Our target is the ligand-binding domain of an archaeal AsnC/Lrp transcription regulator. The site is a helix and the neighboring strand, joined by a short loop, where hydrophobic side chains lie among charged ones.

Here is the target: MAYGVLLLKVEWKNLREVIKKVAELEKVVDVFPVYGEYDVVVIIEGEDYAEIATITSEVNGYRGVKRSETLVAG

And here is the nanobody we start from: QVQLVESGGGLVQAGGSLRLSCAASGSIFSIEGMGWYRQAPGKQREVVATSTLGEPPKYADSVKGRFTISRDNDKNTVDLQMNNLKPEDTADYYCRASIEPAPLWLRIYWGQGTQVTVSS

Predicted complex (target, then binder):
Amino acid sequence: MAYGVLLLKVEWKNLREVIKKVAELEKVVDVFPVYGEYDVVVIIEGEDYAEIATITSEVNGYRGVKRSETLVAG
Amino acid sequence: QVQLVESGGGLVQAGGSLRLSCAASGSIFSIEGMGWYRQAPGKQREVVATSTLGEPPKYADSVKGRFTISRDNDKNTVDLQMNNLKPEDTADYYCRASIEPAPLWLRIYWGQGTQVTVSS
């Protein structure tokens, strides 16, 4: 099992929508807003790095997500 | 600090019915969503039904018309009424909830599971 930290930059008008949609993903453990260069932090527990990358790719396609960065623990 | 406890599982004949219930307790500011997942032996866990605030319930295609999810926000419970049960519904059923410890912060909780066995 692997843990990922996904940092999202989102459009202001979609902040609540993105947080709710991310929370629907089975492997998400936590999602919350932050102040700084990024707007949202997502904590993911996946089977391996490949699953985390798949989830990251999916989230990058959500309406309102401008960019993302993924940090993998391990 | 937050616990989800499922109940209502058991052994039932094909064509029968069961009602699952899940109660959330602890320090809860609000519950954004609750739902049911299941995992059959040798299979991946799959979503069964979800109830999210402000949205209609969603169901897996395999259970539409047979299962009904209902939520009681005052009691912080979610129920799954399962009718016309089939052997392929045999699985461990898990409650999942997205719960706000603070505004816009969603933390995911899982119950321990309740076993449903449907015999032919």

Everything you'll hear about structures and binding comes from computer prediction, and none of it is measured. Numbering runs sequentially along each chain, with no antibody scheme. We make each variant from the incumbent, the best design so far, and compare the two.

## Variant 1

We begin with K58F+L104I. The binder's Lys58, in CDR2, grazes the target's Glu24, and Leu104, in CDR3, rests against the target's Arg16 and Pro33.

The predicted grip loosens, so we keep the starting design. Phe58 finds no lasting contact, while Ile104 keeps the same partners. Losing a positive charge near Glu24 could be the cost, but so could isoleucine's different shape.

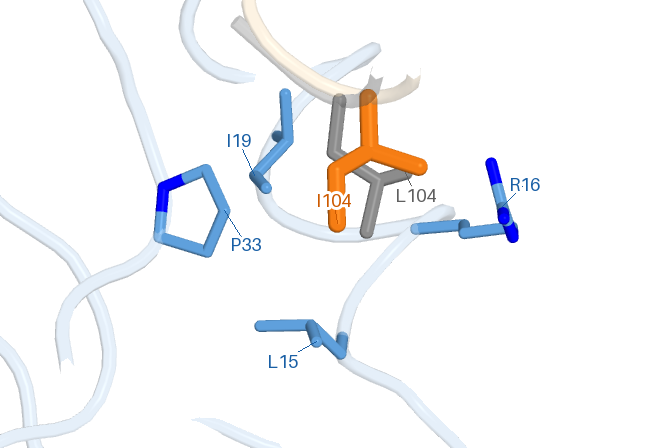
L104I beside target Leu15, Arg16, Ile19 and Pro33, with the old side chain gray, the new one orange and the target blue. Only one of the repeated predictions is pictured each time, with dashes for its possible hydrogen bonds; only those that persist from model to model count as bonds in the text.

## Variant 2

Next is F29T+W105H. Phe29, in CDR1, has no regular partner. Trp105, in CDR3, hydrogen-bonds to the target's Asp30 and lies against both that residue and Phe32.

The predicted effect on binding is strongly positive, and this becomes the incumbent. His105 keeps the hydrogen bond and the Phe32 contact, and the binder's Leu104 now reaches target Ile19. Perhaps a smaller ring lets the loop settle better, though Thr29, still out of contact, may contribute.

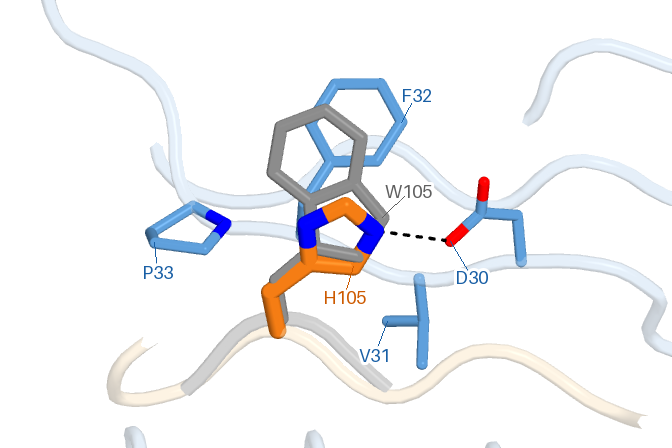
W105H with target Asp30, Val31, Phe32 and Pro33.

## Variant 3

Now take E32D+L104I. Glu32, in CDR1, leans on the target's Lys20 and forms a salt bridge with it. Leu104 covers target Leu15, Arg16, Ile19 and Pro33.

If you make these swaps, predicted binding goes down, and the incumbent stays. Asp32 keeps only the salt bridge, and Ile104 loses Ile19. Both setbacks so far include L104I, so I suspect branching near the backbone suits this patch less well.

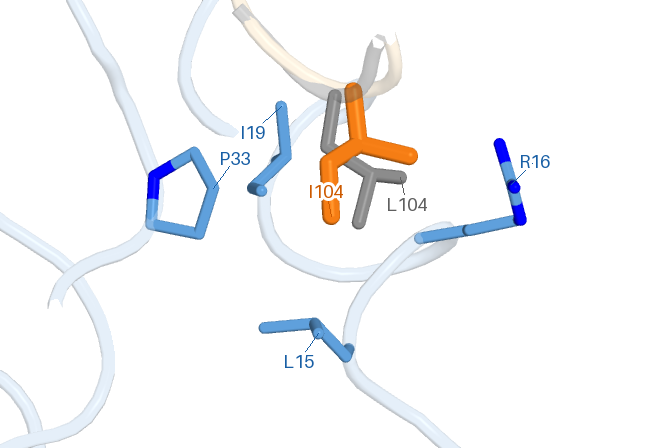
L104I among target Leu15, Arg16, Ile19 and Pro33.

## Variant 4

E55K+H105K brings in two lysines. Glu55, in CDR2, sits near the like-charged target Glu24, while His105 engages target Asp30 and Phe32.

The modelled grip loosens sharply, and we take neither swap. Lys55 does pair with Glu24, but the binder shifts and Lys105 holds on to nothing. Salt bridges from the binder's Arg45 to Glu26 and Lys58 to Glu24 disappear. Apparently a flexible positive chain is no substitute for the ring, even near an aspartate, though either swap could be responsible.

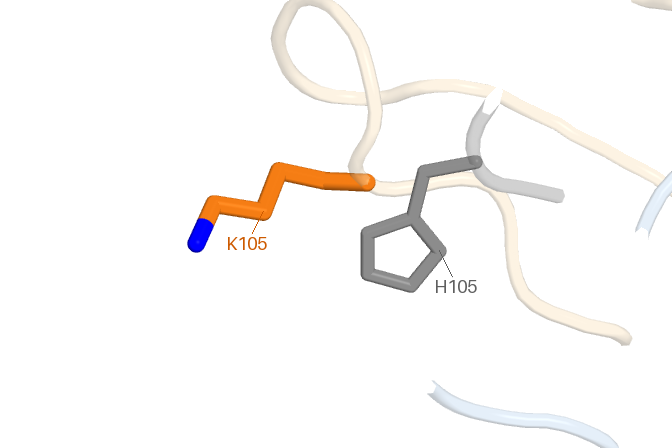
H105K, with the old binder laid onto the new pose and no target residue near enough to draw.

## Variant 5

H105N+L106S changes neighbors in CDR3. His105 meets the target's Asp30 and Phe32. Leu106 lies against target Ile19 and Ala23, and its backbone hydrogen-bonds to that of Val31.

The computed effect is strongly negative, leaving the incumbent in place. The variant can't be positioned reliably, so we have no contacts to read. Small polar side chains plausibly leave too little to cover this hydrophobic surface.

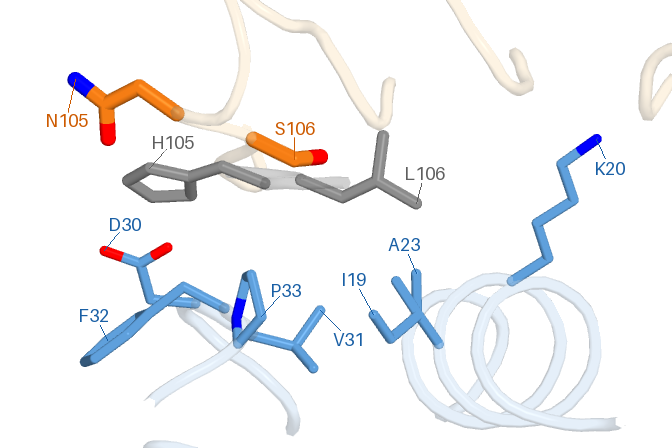
H105N+L106S laid onto the earlier pose, near target Ile19, Ala23, Asp30 and Phe32.

## Variant 6

Consider E32D+T52I. Glu32 lies along the target's Lys20 and pairs with its charge, and Thr52, in CDR2, only brushes target Glu24.

Make this pair, and predicted binding goes up, giving us a new incumbent. Asp32 retains the salt bridge, and Ile52 settles against Glu24. Even a glutamate has a nonpolar stem, which isoleucine may cover better than threonine. Since E32D has now appeared in both a loss and a gain, its own worth is unclear.

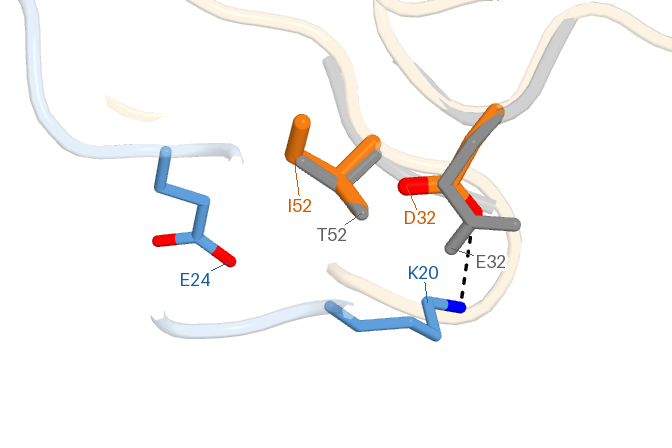
E32D+T52I with target Lys20 and Glu24.

## Variant 7

We turn to R96V+L106H. Arg96, in CDR3, hydrogen-bonds to the target backbone at Ala23 and Leu25. Leu106 contacts target Ile19, Lys20 and Ala23 and pairs its backbone with Val31.

The predicted grip is far looser, so both swaps are dropped. The binder adopts a different pose, with His106 bonding backbone to backbone with target Val72. Valine has no side-chain hydrogen-bond donor and histidine is more polar than leucine, so two anchors may have gone at once.

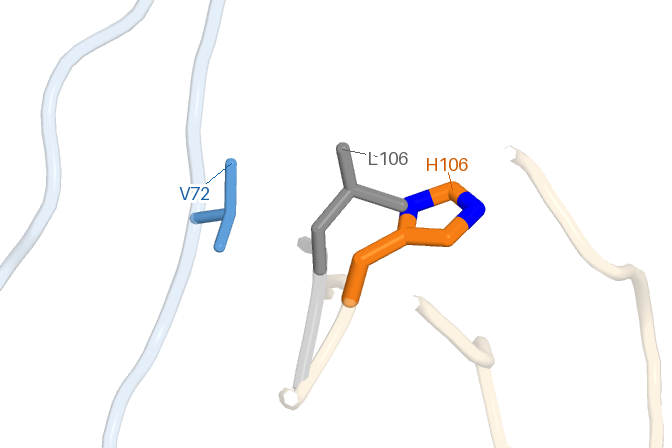
L106H near target Val72, with the old binder laid onto the new pose.

## Variant 8

P57L+P101E replaces prolines in CDR2 and CDR3. Neither is in sustained contact with the target.

The predicted effect is positive, and we carry both swaps forward. The new residues make no sustained contact either, so the contacts don't explain the gain. Proline restricts the backbone, and freeing these loops might help, but that is a guess.

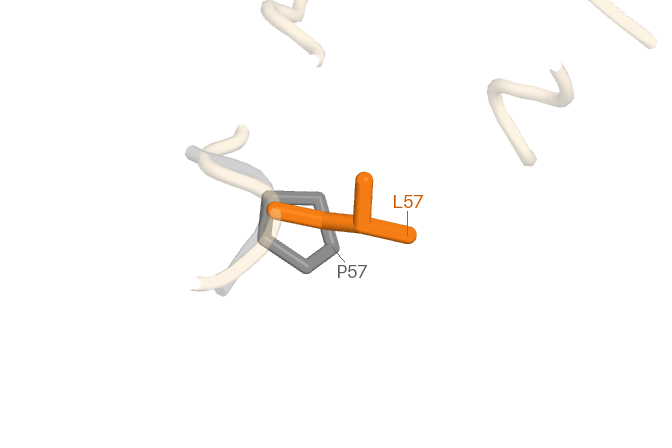
P57L, with no target residue close enough to draw.

## Variant 9

Here is E55K+L106N. Glu55 still faces the target's Glu24, and Leu106 spans target Ile19, Lys20 and Ala23.

With these swaps, predicted binding goes down steeply, and the incumbent holds. Lys55 forms a salt bridge with Glu24, but the binder's Lys58 loses its own. Asn106 hydrogen-bonds to Lys20 and keeps the backbone link to Val31, yet gives up Ile19. New polar contacts seem a poor trade for hydrophobic cover.

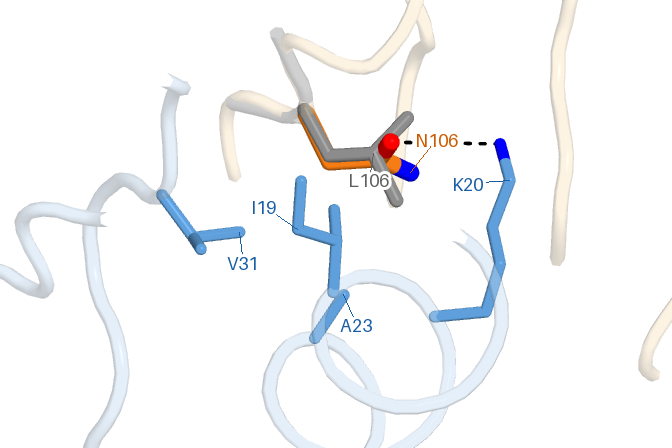
L106N with target Ile19, Lys20, Ala23 and Val31.

## Variant 10

L104F+L106N changes both CDR3 leucines. Leu104 touches the target's Leu15, Arg16 and Pro33, and Leu106 its Ile19, Lys20 and Ala23.

The modelled grip slackens greatly, so nothing carries over. Phe104 adds Ile19 to its contacts, while Asn106 loses Ile19 and Lys20. Asn106 has now accompanied a large drop with two different partners, which suggests this spot needs a hydrophobic side chain of its own.

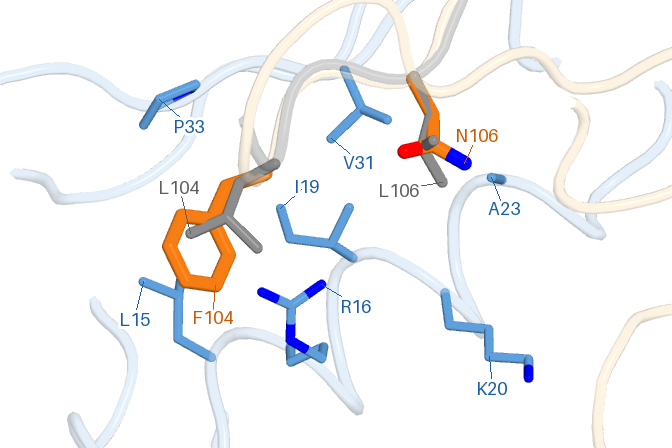
L104F+L106N with target Leu15, Arg16, Ile19, Lys20, Ala23 and Pro33.

## Variant 11

Now for L104Q+R107V. Leu104 occupies its patch by the target's Leu15, Arg16 and Pro33, and Arg107, in CDR3, lies against target Asp30.

The computed effect is heavily negative, and we keep the incumbent. The binder moves, leaving Gln104 just grazing target Ala73 and Val107 without a partner. Losing either hydrophobic cover or the positive charge beside Asp30 could have unseated the loop.

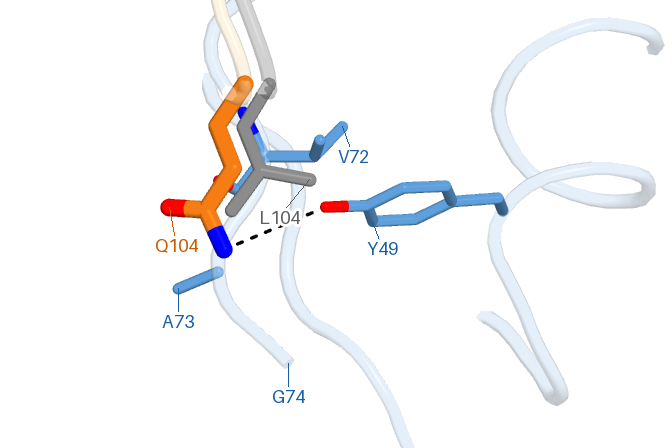
L104Q near target Tyr49, Val72, Ala73 and Gly74, with the old binder laid onto the new pose.

## Variant 12

The next pair is R96F+H105L. Arg96 bonds to the target backbone at Ala23 and Leu25, and His105 bonds to Asp30 while touching Phe32.

If you make both, predicted binding falls a long way, and the incumbent remains. No trustworthy pose emerges. Neither new side chain can donate a hydrogen bond, a plausible cause, although we can't separate the two positions.

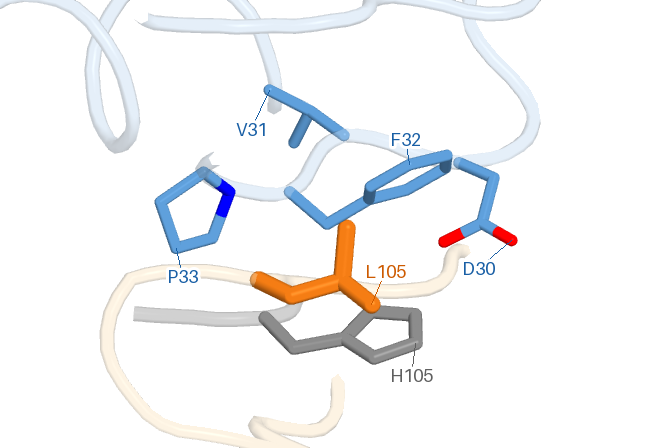
H105L laid onto the earlier pose, beside target Asp30, Val31, Phe32 and Pro33.

## Variant 13

We move to I52L+I108T. Ile52 rests on the target's Glu24. Ile108, in CDR3, sits against target Val28 and Val29, sharing a backbone hydrogen bond with the latter.

The predicted grip loosens, and we set this one aside. Leu52 still touches Glu24, though the binder's Lys58 loses its salt bridge there. Thr108 trades nonpolar contact for hydrogen bonds to the valines' backbone, which probably doesn't repay the lost cover.

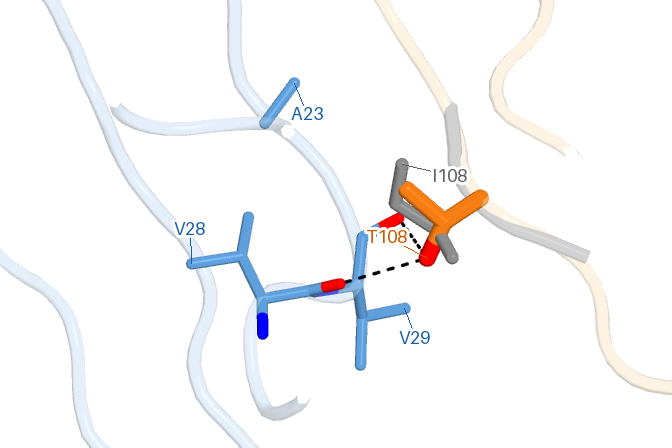
I108T with target Ala23, Val28 and Val29.

## Variant 14

Then comes R96K+E100M, both in CDR3. Arg96 holds the target backbone at Ala23 and Leu25, and Glu100 forms a salt bridge with target Arg16.

The predicted effect is strongly negative, so the incumbent is unchanged. Lys96 bonds to the backbone of Ala23 and Glu24 instead, and Met100 has no partner. Arginine's broad, forked tip may fit the helix end in a way lysine can't, but the lost salt bridge could matter as much.

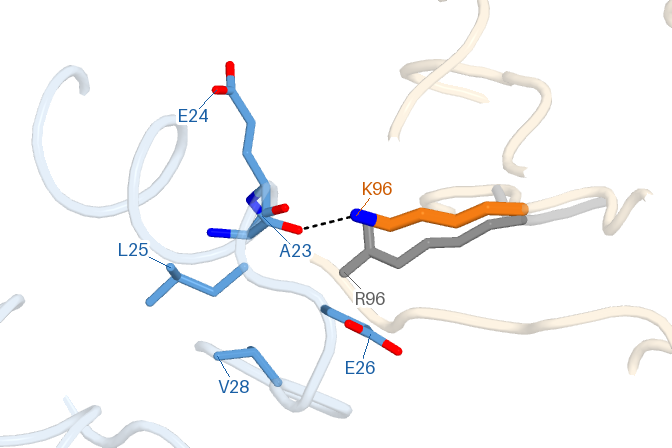
R96K with target Ala23, Glu24, Leu25, Glu26 and Val28.

## Variant 15

Take E55D+R107Y. Glu55 is close to the target's Glu24, and Arg107 leans on its Asp30.

Make these swaps and computed binding goes down, so we retain neither. Asp55 leaves the like charges close together. Tyr107 touches both Val29 and Asp30 but carries no charge, and an acidic neighbor may simply suit arginine better.

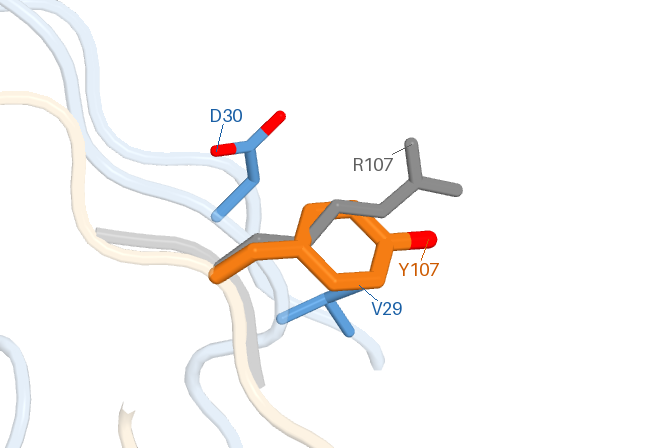
R107Y with target Val29 and Asp30.

## Variant 16

Now look at L106G+I108Q. Leu106 covers the target's Ile19, Lys20 and Ala23, and Ile108 covers its Val28 and Val29.

The predicted grip loosens dramatically, and the incumbent stands. Both positions keep their backbone hydrogen bonds to the target strand, but Gly106 has no side chain to offer, and Gln108 exchanges Val28 for Ala23. Backbone pairing, it seems, needs hydrophobic support.

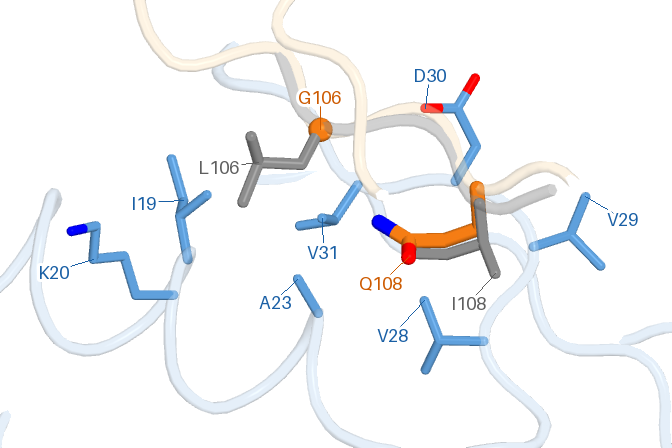
L106G+I108Q with target Ile19, Lys20, Ala23, Val28, Val29 and Val31.

## Variant 17

We come to L104N+L106P. Leu104 meets the target's Leu15, Arg16 and Pro33, while Leu106 touches the helix and pairs its backbone with target Val31.

The modelled effect is severely negative, and both swaps are discarded. The pose shifts, and Asn104 keeps only a backbone hydrogen bond to Arg16. Pro106 touches Ile19 and Lys20 but loses Val31, likely because proline has no backbone NH to donate.

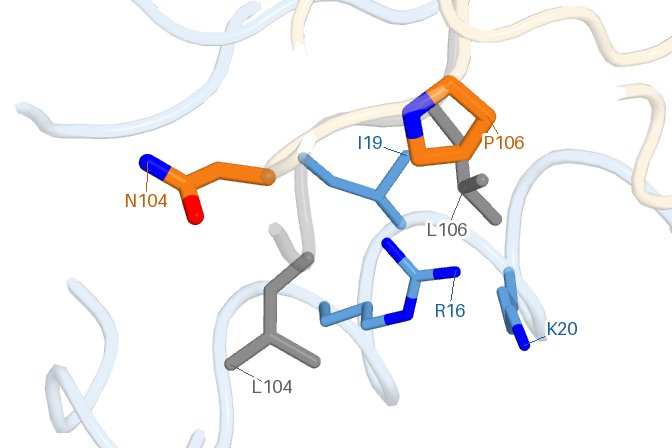
L104N+L106P near target Arg16, Ile19 and Lys20, with the old binder laid onto the new pose.

## What the target wants

The best design is variant 8, carrying F29T+E32D+T52I+P57L+P101E+W105H. It has a confidently modelled interface and is predicted to bind far better than the start.

Its sequence is: QVQLVESGGGLVQAGGSLRLSCAASGSITSIDGMGWYRQAPGKQREVVATSILGEPLKYADSVKGRFTISRDNDKNTVDLQMNNLKPEDTADYYCRASIEEAPLHLRIYWGQGTQVTVSS

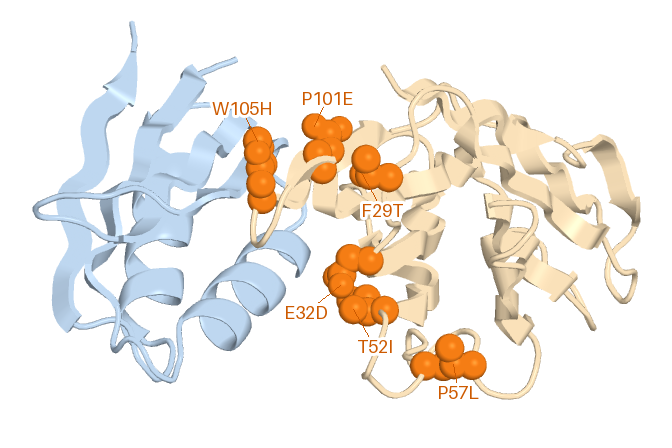
The final complex, with the target pale blue, the binder pale orange and side chains that differ from the start as orange spheres.

Swaps always came in pairs, so treat these lessons as inferences. The predictions favor a CDR3 whose backbone pairs with the target's Val29 and Val31, backed by hydrophobic side chains: Leu104 near target Leu15 and Pro33, Leu106 on Ile19 and Ala23, and Ile108 on Val28 and Val29. At binder position 105 they favor a compact ring that can hydrogen-bond to target Asp30 while touching Phe32. They favor arginine at 96, for the backbone at the helix end, and at 107, beside Asp30.

Around that core, the favored design matches the target's charges, with binder Asp32 at Lys20, Glu100 at Arg16, Arg45 at Glu26 and Lys58 at Glu24. Its Ile52 adds nonpolar cover on Glu24, as framework Tyr37 and Trp110 do on Glu26.

The predictions argue against polar side chains at binder positions 104, 106 and 108, glycine or proline at 106, and giving up the ring at 105 or the arginine at 96. Above all, avoid surrendering a core contact to gain a salt bridge or hydrogen bond.